# Side-chain swaps in a minibinder against CmtR

The target is the HTH-type transcriptional regulator CmtR.

Target sequence: MLTVASDIDALTRFGRALADPIRCRILLALREAPTHPAELADRLEISRTRLSNHLACLRDCGIVVAVPEGRRVRYELADTRLGHALDDLRGAILAVEADRTCPDAEEKGCC

Starting binder sequence: SSEKLVEEMLELAIQLAKVKDDKEFEKIRAQLYEKVKEWLKAEGFDPNNFAMYVDTPGGDAVVDIDIPEGTFNLLVLGGEPEAEFVN

This is the structural model for those sequences.
Amino acid sequence: MLTVASDIDALTRFGRALADPIRCRILLALREAPTHPAELADRLEISRTRLSNHLACLRDCGIVVAVPEGRRVRYELADTRLGHALDDLRGAILAVEADRTCPDAEEKGCC
Amino acid sequence: SSEKLVEEMLELAIQLAKVKDDKEFEKIRAQLYEKVKEWLKAEGFDPNNFAMYVDTPGGDAVVDIDIPEGTFNLLVLGGEPEAEFVN
């Protein structure tokens, strides 16, 4: 059985990974299919250097894995359950935003 | 000395980008792996605790070296070598 501290650490790491629009785009692309870095950089229209930095972060968080294929490296989500989690988070967040139909009184907050 | 080691690592990455023979590729990858250990030792990091990922699409080479302190990237893009540490 995992401790509560271990659960909190895992959730915090996942949250840090998602706290960047580029990393979210990477994760959604990898949810569709395992992808090579060159194709991913082209698709996202970012430099290879920037992509390498984001992939390093996602590897460190344990959310993606680098799978060697001869002279190439393929990236994929570390666990298929992460793809399902992304789907559920997207669905829940969109539902919450739809319910926030306030006229011009909305102020900037933590989010 | 550390700068010299980085130059040697970049030279090996350039070779990885160009090499056609798979057996020679693996020899150069192994040489780079050992050079990375030398560099880590020179920098005061643990030379036995890292992961190295090599990706060589279309005449380029990207080498990512993960250590507990961060990631060291070697990039050869269009023949232009570059090294960067990210933490």

All structures and binding effects described here are computed predictions, not experimental measurements.

## D22E

Asp22, in the binder's second helix, forms a salt bridge with Arg71 in a target loop. Lengthening it to glutamate is predicted to be neutral, so the starting sequence remains the working design.

Glu22 has no steady target contact. Target Arg71 loses its hydrogen bonds to the backbone of binder Lys20 and Asp21, but gains bonds to the Leu16 backbone and to Thr56. These new partners may make up for the lost ones.

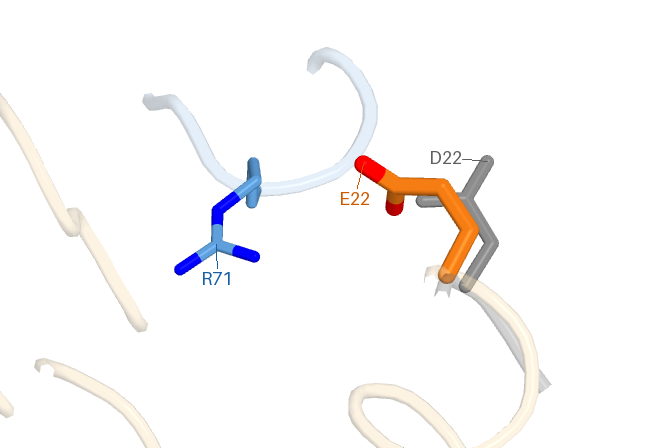
D22E beside target Arg71, with the old side chain in gray, the new one in orange and the target in blue. In every panel, a dashed line is a polar contact in that particular model; some don't hold up in repeat predictions, and the text doesn't count them.

## L77E

Leu77, on the binder's third strand, packs against target Arg48. A glutamate here comes out level in the prediction and is not kept.

Glu77 only grazes Arg48. Binder Asp55 also loses its salt bridge to that arginine, Pro57 leaves target Arg72, and Asn73 loses its hydrogen bond to target Asn53. The contacts do not explain why these losses cost so little.

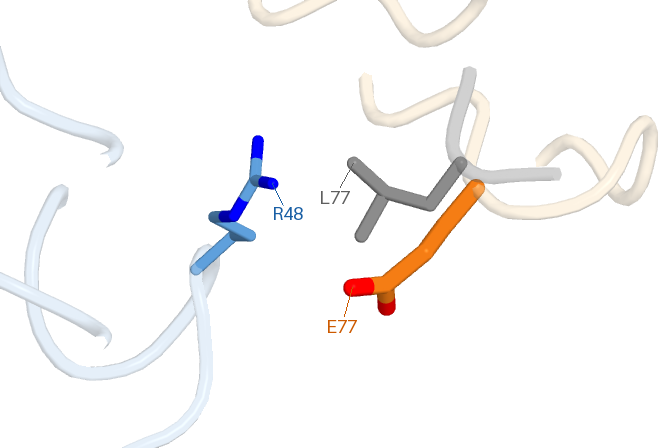
L77E with target Arg48.

## D55W

Asp55, on the binder's first strand, packs against target Pro37 and Val73, forms salt bridges with Arg48 and Arg72, and hydrogen-bonds to the Val73 backbone. The swap to tryptophan is predicted to be strongly deleterious and is discarded.

The variant has no reliable bound arrangement. A large, uncharged ring probably cannot fit where a small carboxylate satisfies both positive side chains and a backbone group.

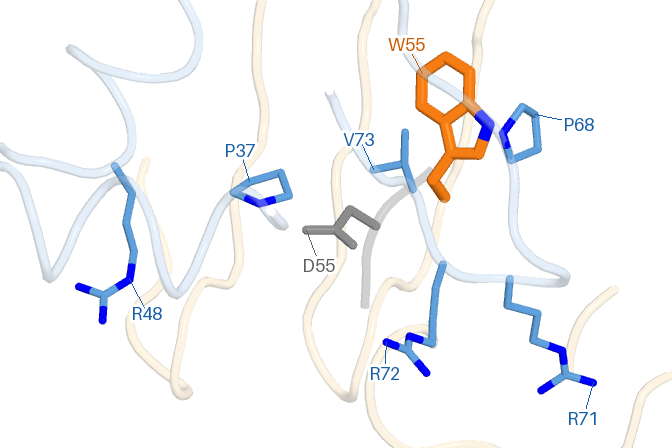
D55W among target Pro37, Arg48, Pro68, Arg71, Arg72 and Val73.

## D21K

Binder Asp21 lies in a loop and hydrogen-bonds to target Arg71 through its backbone. Reversing its charge with lysine is computed to make no real difference, and the working design stays as it is.

Lys21 keeps the bond, as expected for a contact made by the main chain. Elsewhere, binder Asp55 loses its salt bridge to target Arg48 without an evident penalty.

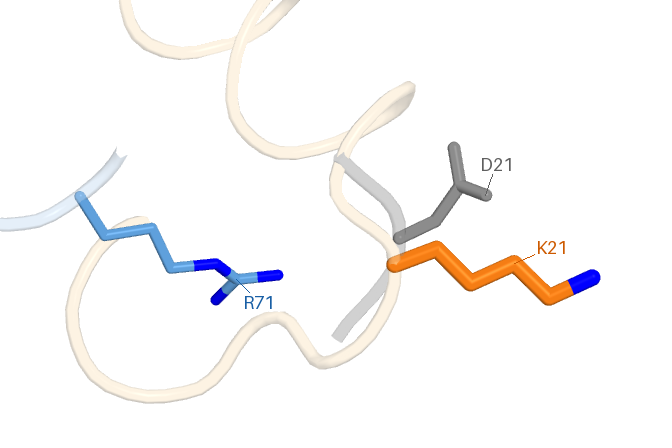
D21K with target Arg71.

## D64P

On the binder's second strand, Asp64 forms a salt bridge with Arg59 of a target helix. The proline variant outperforms in silico and becomes the working design.

Pro64 packs against Arg59, while binder Tyr53 loses its contact with that residue. Arginine has a hydrocarbon stem as well as a charged tip, and a proline ring may suit that stem. With binder Asp66 still supplying a salt bridge, the charge at position 64 may be dispensable.

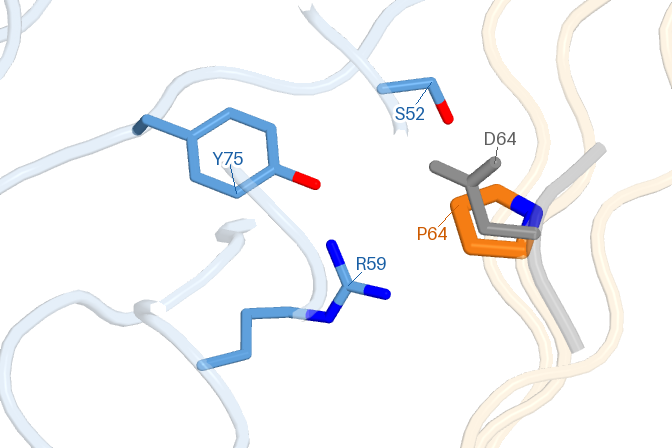
D64P near target Ser52, Arg59 and Tyr75.

## F25S

Phe25, in the binder's second helix, packs against target Arg71. With serine in its place, the variant falls far behind in the prediction and is dropped.

The model no longer places the binder on the target with confidence. An aromatic face is a good partner for arginine's flat, charged group, and serine probably leaves Arg71 without that support. Losing the ring could also loosen the binder's own packing.

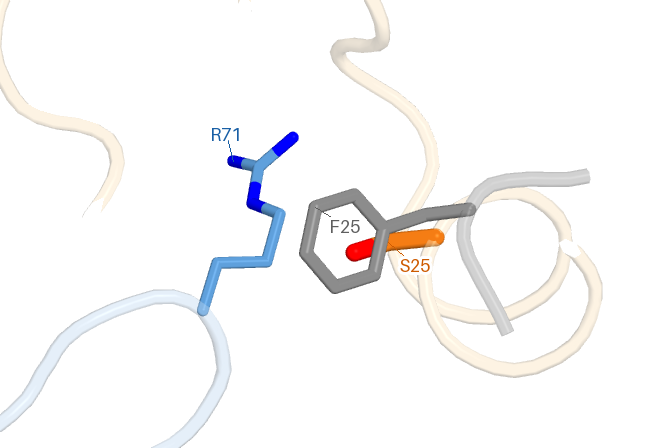
F25S with target Arg71.

## L75A

Binder Leu75, on the third strand, rests against Thr49 in a target helix. Trimming it to alanine is computed to be highly unfavorable, so leucine stays.

Ala75 makes no lasting contact with the target, and a hydrogen bond between binder Glu84 and target Asn53 also disappears. A methyl group is likely too short to span the gap between the binder's sheet and this helix.

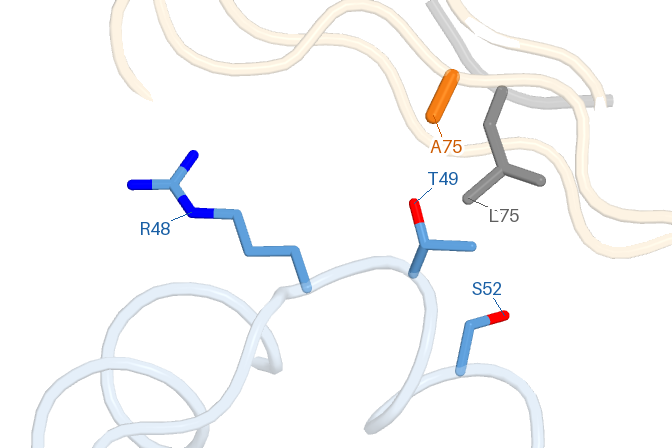
L75A facing target Arg48, Thr49 and Ser52.

## P57D

Pro57, on the binder's first strand, packs against target Ala38 and Arg72. Aspartate here is predicted to be beneficial, and it joins Pro64 in the working design.

Asp57 keeps the Ala38 contact but not the one with Arg72. Binder Tyr53 regains its packing on target Arg59, while Asp55 loses its salt bridge to Arg72. Extra negative charge may suit this arginine-rich surface, but Asp57 forms no salt bridge in this model, so the contacts leave the reason uncertain.

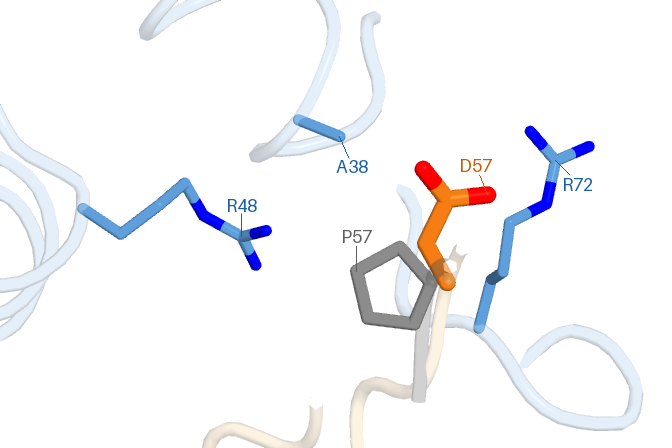
P57D near target Ala38, Arg48 and Arg72.

## K20R

The backbone of binder Lys20, in the loop before the second helix, hydrogen-bonds to target Arg71. Swapping in arginine has a neutral predicted effect and is not carried forward.

Arg20 makes the same bond. The swap preserves both the charge and the main-chain contact, which probably leaves the target facing much the same surface.

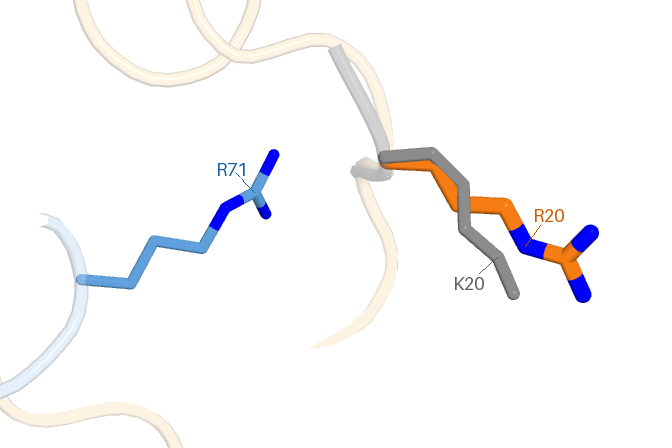
K20R with target Arg71.

## F25W

This variant puts the larger tryptophan in place of binder Phe25, which lies against target Arg71. It performs about as well as the working design in silico, and phenylalanine is retained.

Trp25 also packs on Arg71. Binder Asp57 gains a salt bridge to target Arg72, while Arg29 loses its hydrogen bond to the backbone of target Gly70. Together with the serine variant, this suggests that the position needs a large, probably aromatic side chain, with either ring sufficient.

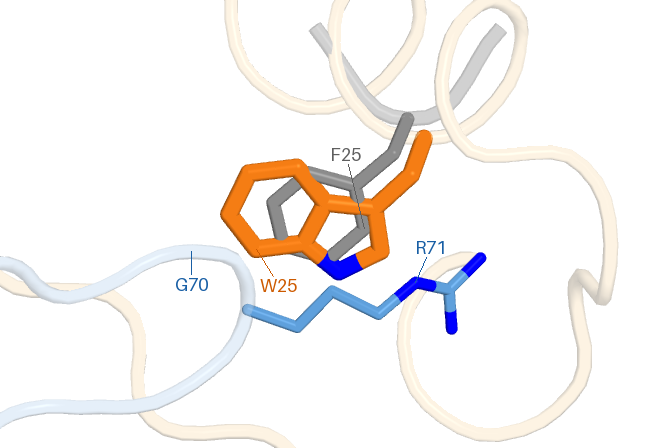
F25W beside target Gly70 and Arg71.

## Y33K

Tyr33, further along the binder's second helix, has no steady contact with the target. The prediction is essentially unchanged with lysine, and the swap is set aside.

Lys33 does not engage the target either. The position appears to lie outside the interface, where even a large change in chemistry can pass unnoticed.

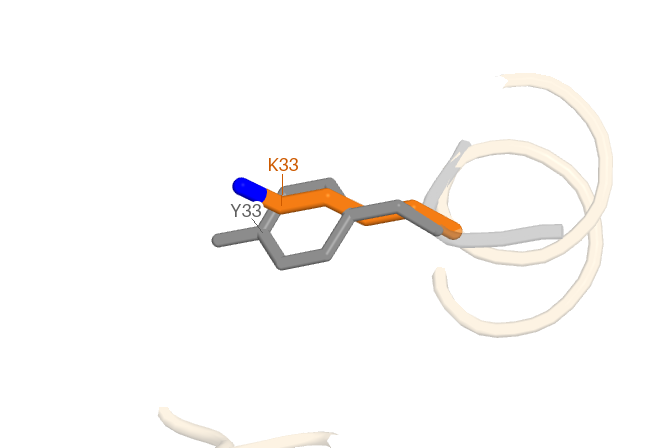
Y33K, with no target residue close enough to be drawn.

## E84K

In the working design, Glu84 on the binder's fourth strand only brushes target Thr49 and Asn53. The charge reversal to lysine comes out neither ahead nor behind in the prediction and is not adopted.

Lys84 retains just a faint contact with Thr49. Both residues seem too peripheral for their charge to matter.

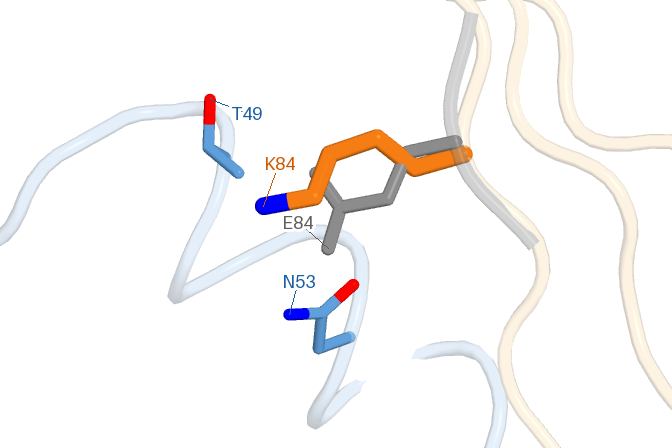
E84K near target Thr49 and Asn53.

## D55F

Binder Asp55 at this stage packs against target Pro37 and Val73, pairs with Arg48 and hydrogen-bonds to the Val73 backbone. Phenylalanine underperforms by a wide margin in silico, so aspartate remains.

As with tryptophan, no dependable model of the complex emerges. Both swaps add bulk and remove the carboxylate, so they cannot separate the effects of size and charge. They do suggest that this polar site is a poor place for an aromatic ring.

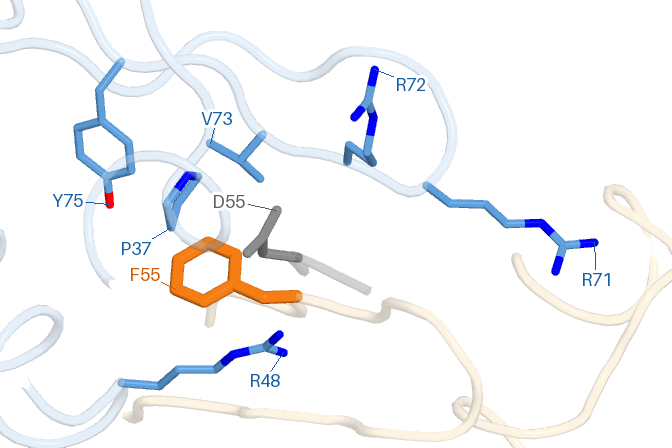
D55F among target Pro37, Arg48, Arg71, Arg72, Val73 and Tyr75.

## V19A

Val19 is another binder loop residue whose backbone hydrogen-bonds to target Arg71. Shortening it to alanine is computed to be neutral, leaving the working design unchanged.

Ala19 keeps its bond, although neighboring Lys20 loses its own. The valine side chain apparently adds little, and the loop seems able to spare a hydrogen bond.

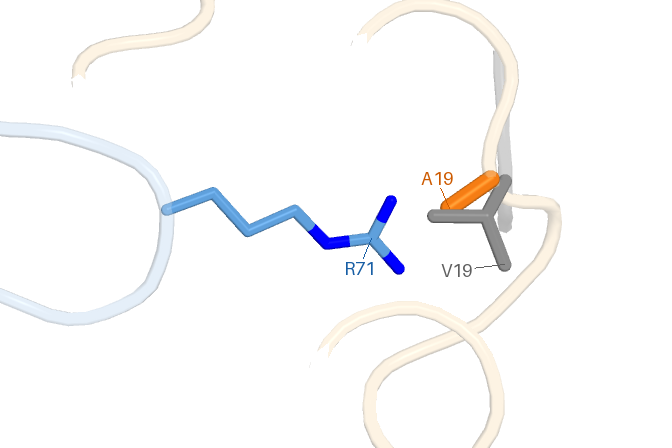
V19A with target Arg71.

## Y53D

Tyr53, on the binder's first strand, packs against target Arg59 and Ala66. Replacing it with aspartate is predicted to be severely deleterious, and the variant is rejected.

Asp53 makes only glancing contacts with target Ala66, Pro68 and Val73. Binder Leu75 loses its packing on target Thr49, while Asp55 gains packing on Arg72. A short, charged side chain probably cannot cover this largely nonpolar patch as the ring does, and it forms no salt bridge with Arg59 to compensate.

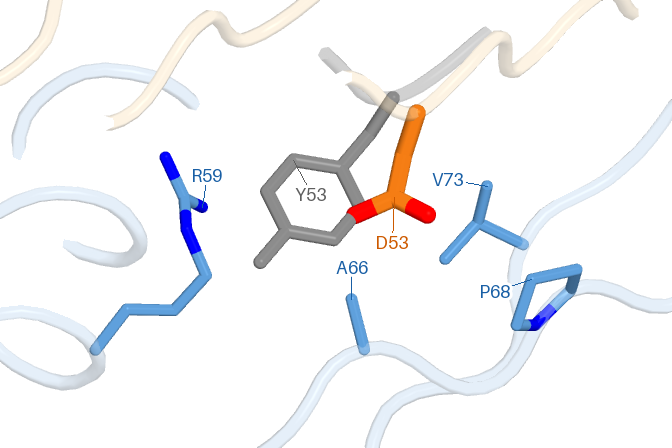
Y53D near target Arg59, Ala66, Pro68 and Val73.

## A51K

Ala51 shares the binder's first strand with Tyr53 but has no persistent target contact. Lysine here is predicted to be neutral and is not taken up.

Lys51 likewise finds no steady partner on the target. The longer side chain presumably has room to extend into solvent.

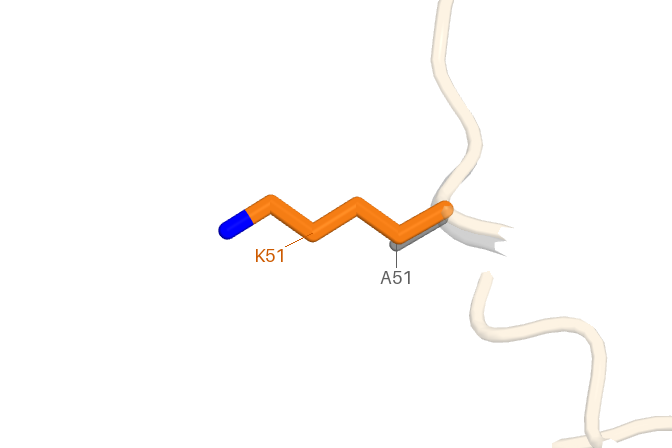
A51K, with no target residue near enough to be shown.

## D21Q

Binder Asp21, whose backbone hydrogen-bonds to target Arg71, is swapped here for uncharged glutamine. The variant is on a par with the working design in silico, and aspartate is kept.

Gln21 preserves the bond. Negative, positive and uncharged residues all fare alike at this position, which suggests that its contribution comes from the main chain.

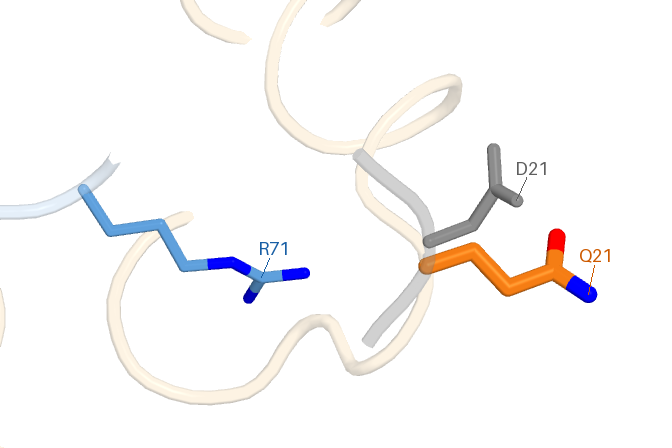
D21Q with target Arg71.

## The final design and what CmtR favors

The best design carries D64P and P57D. It comes out ahead of the starting binder in the prediction, and its interface is modelled with confidence.

Final binder sequence: SSEKLVEEMLELAIQLAKVKDDKEFEKIRAQLYEKVKEWLKAEGFDPNNFAMYVDTDGGDAVVPIDIPEGTFNLLVLGGEPEAEFVN

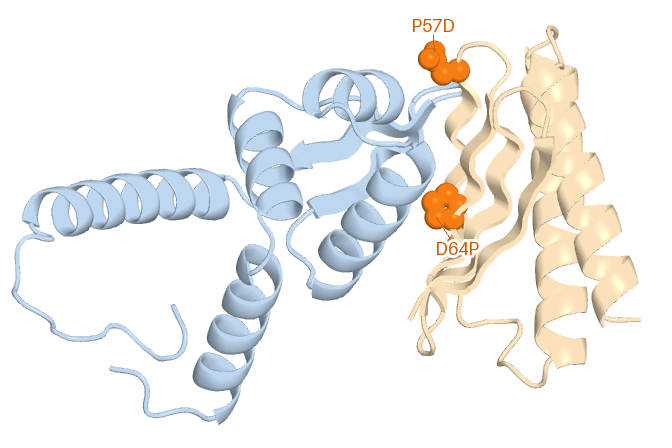
The whole final complex, with the target in pale blue, the binder in pale orange and the side chains changed by D64P and P57D as orange spheres.

The predictions favor a binder that meets CmtR's arginines with both packing and well-placed negative charge. Four binder positions appear to carry the interface. Position 25 needs a large ring against target Arg71, with phenylalanine and tryptophan both serving. Position 53 favors tyrosine over target Arg59 and Ala66. Position 55 favors aspartate, which pairs with target Arg48 and bonds to the Val73 backbone. Position 75 needs a hydrophobic side chain with the reach of leucine to meet target Thr49.

Around these, the predictions prefer proline at binder position 64, against target Arg59, and aspartate at 57, beside target Ala38. The binder loop at 19 to 21 holds target Arg71 through its backbone and tolerates the side chains tried, as do positions 22, 33, 51, 77 and 84.

The swaps to avoid, according to these models, are those that shrink the packing residues at 25 and 75 or put an aromatic ring at 55. Negative charge should not be added simply because an arginine is near: aspartate is computed to be far worse than tyrosine at 53, and worse than proline at 64.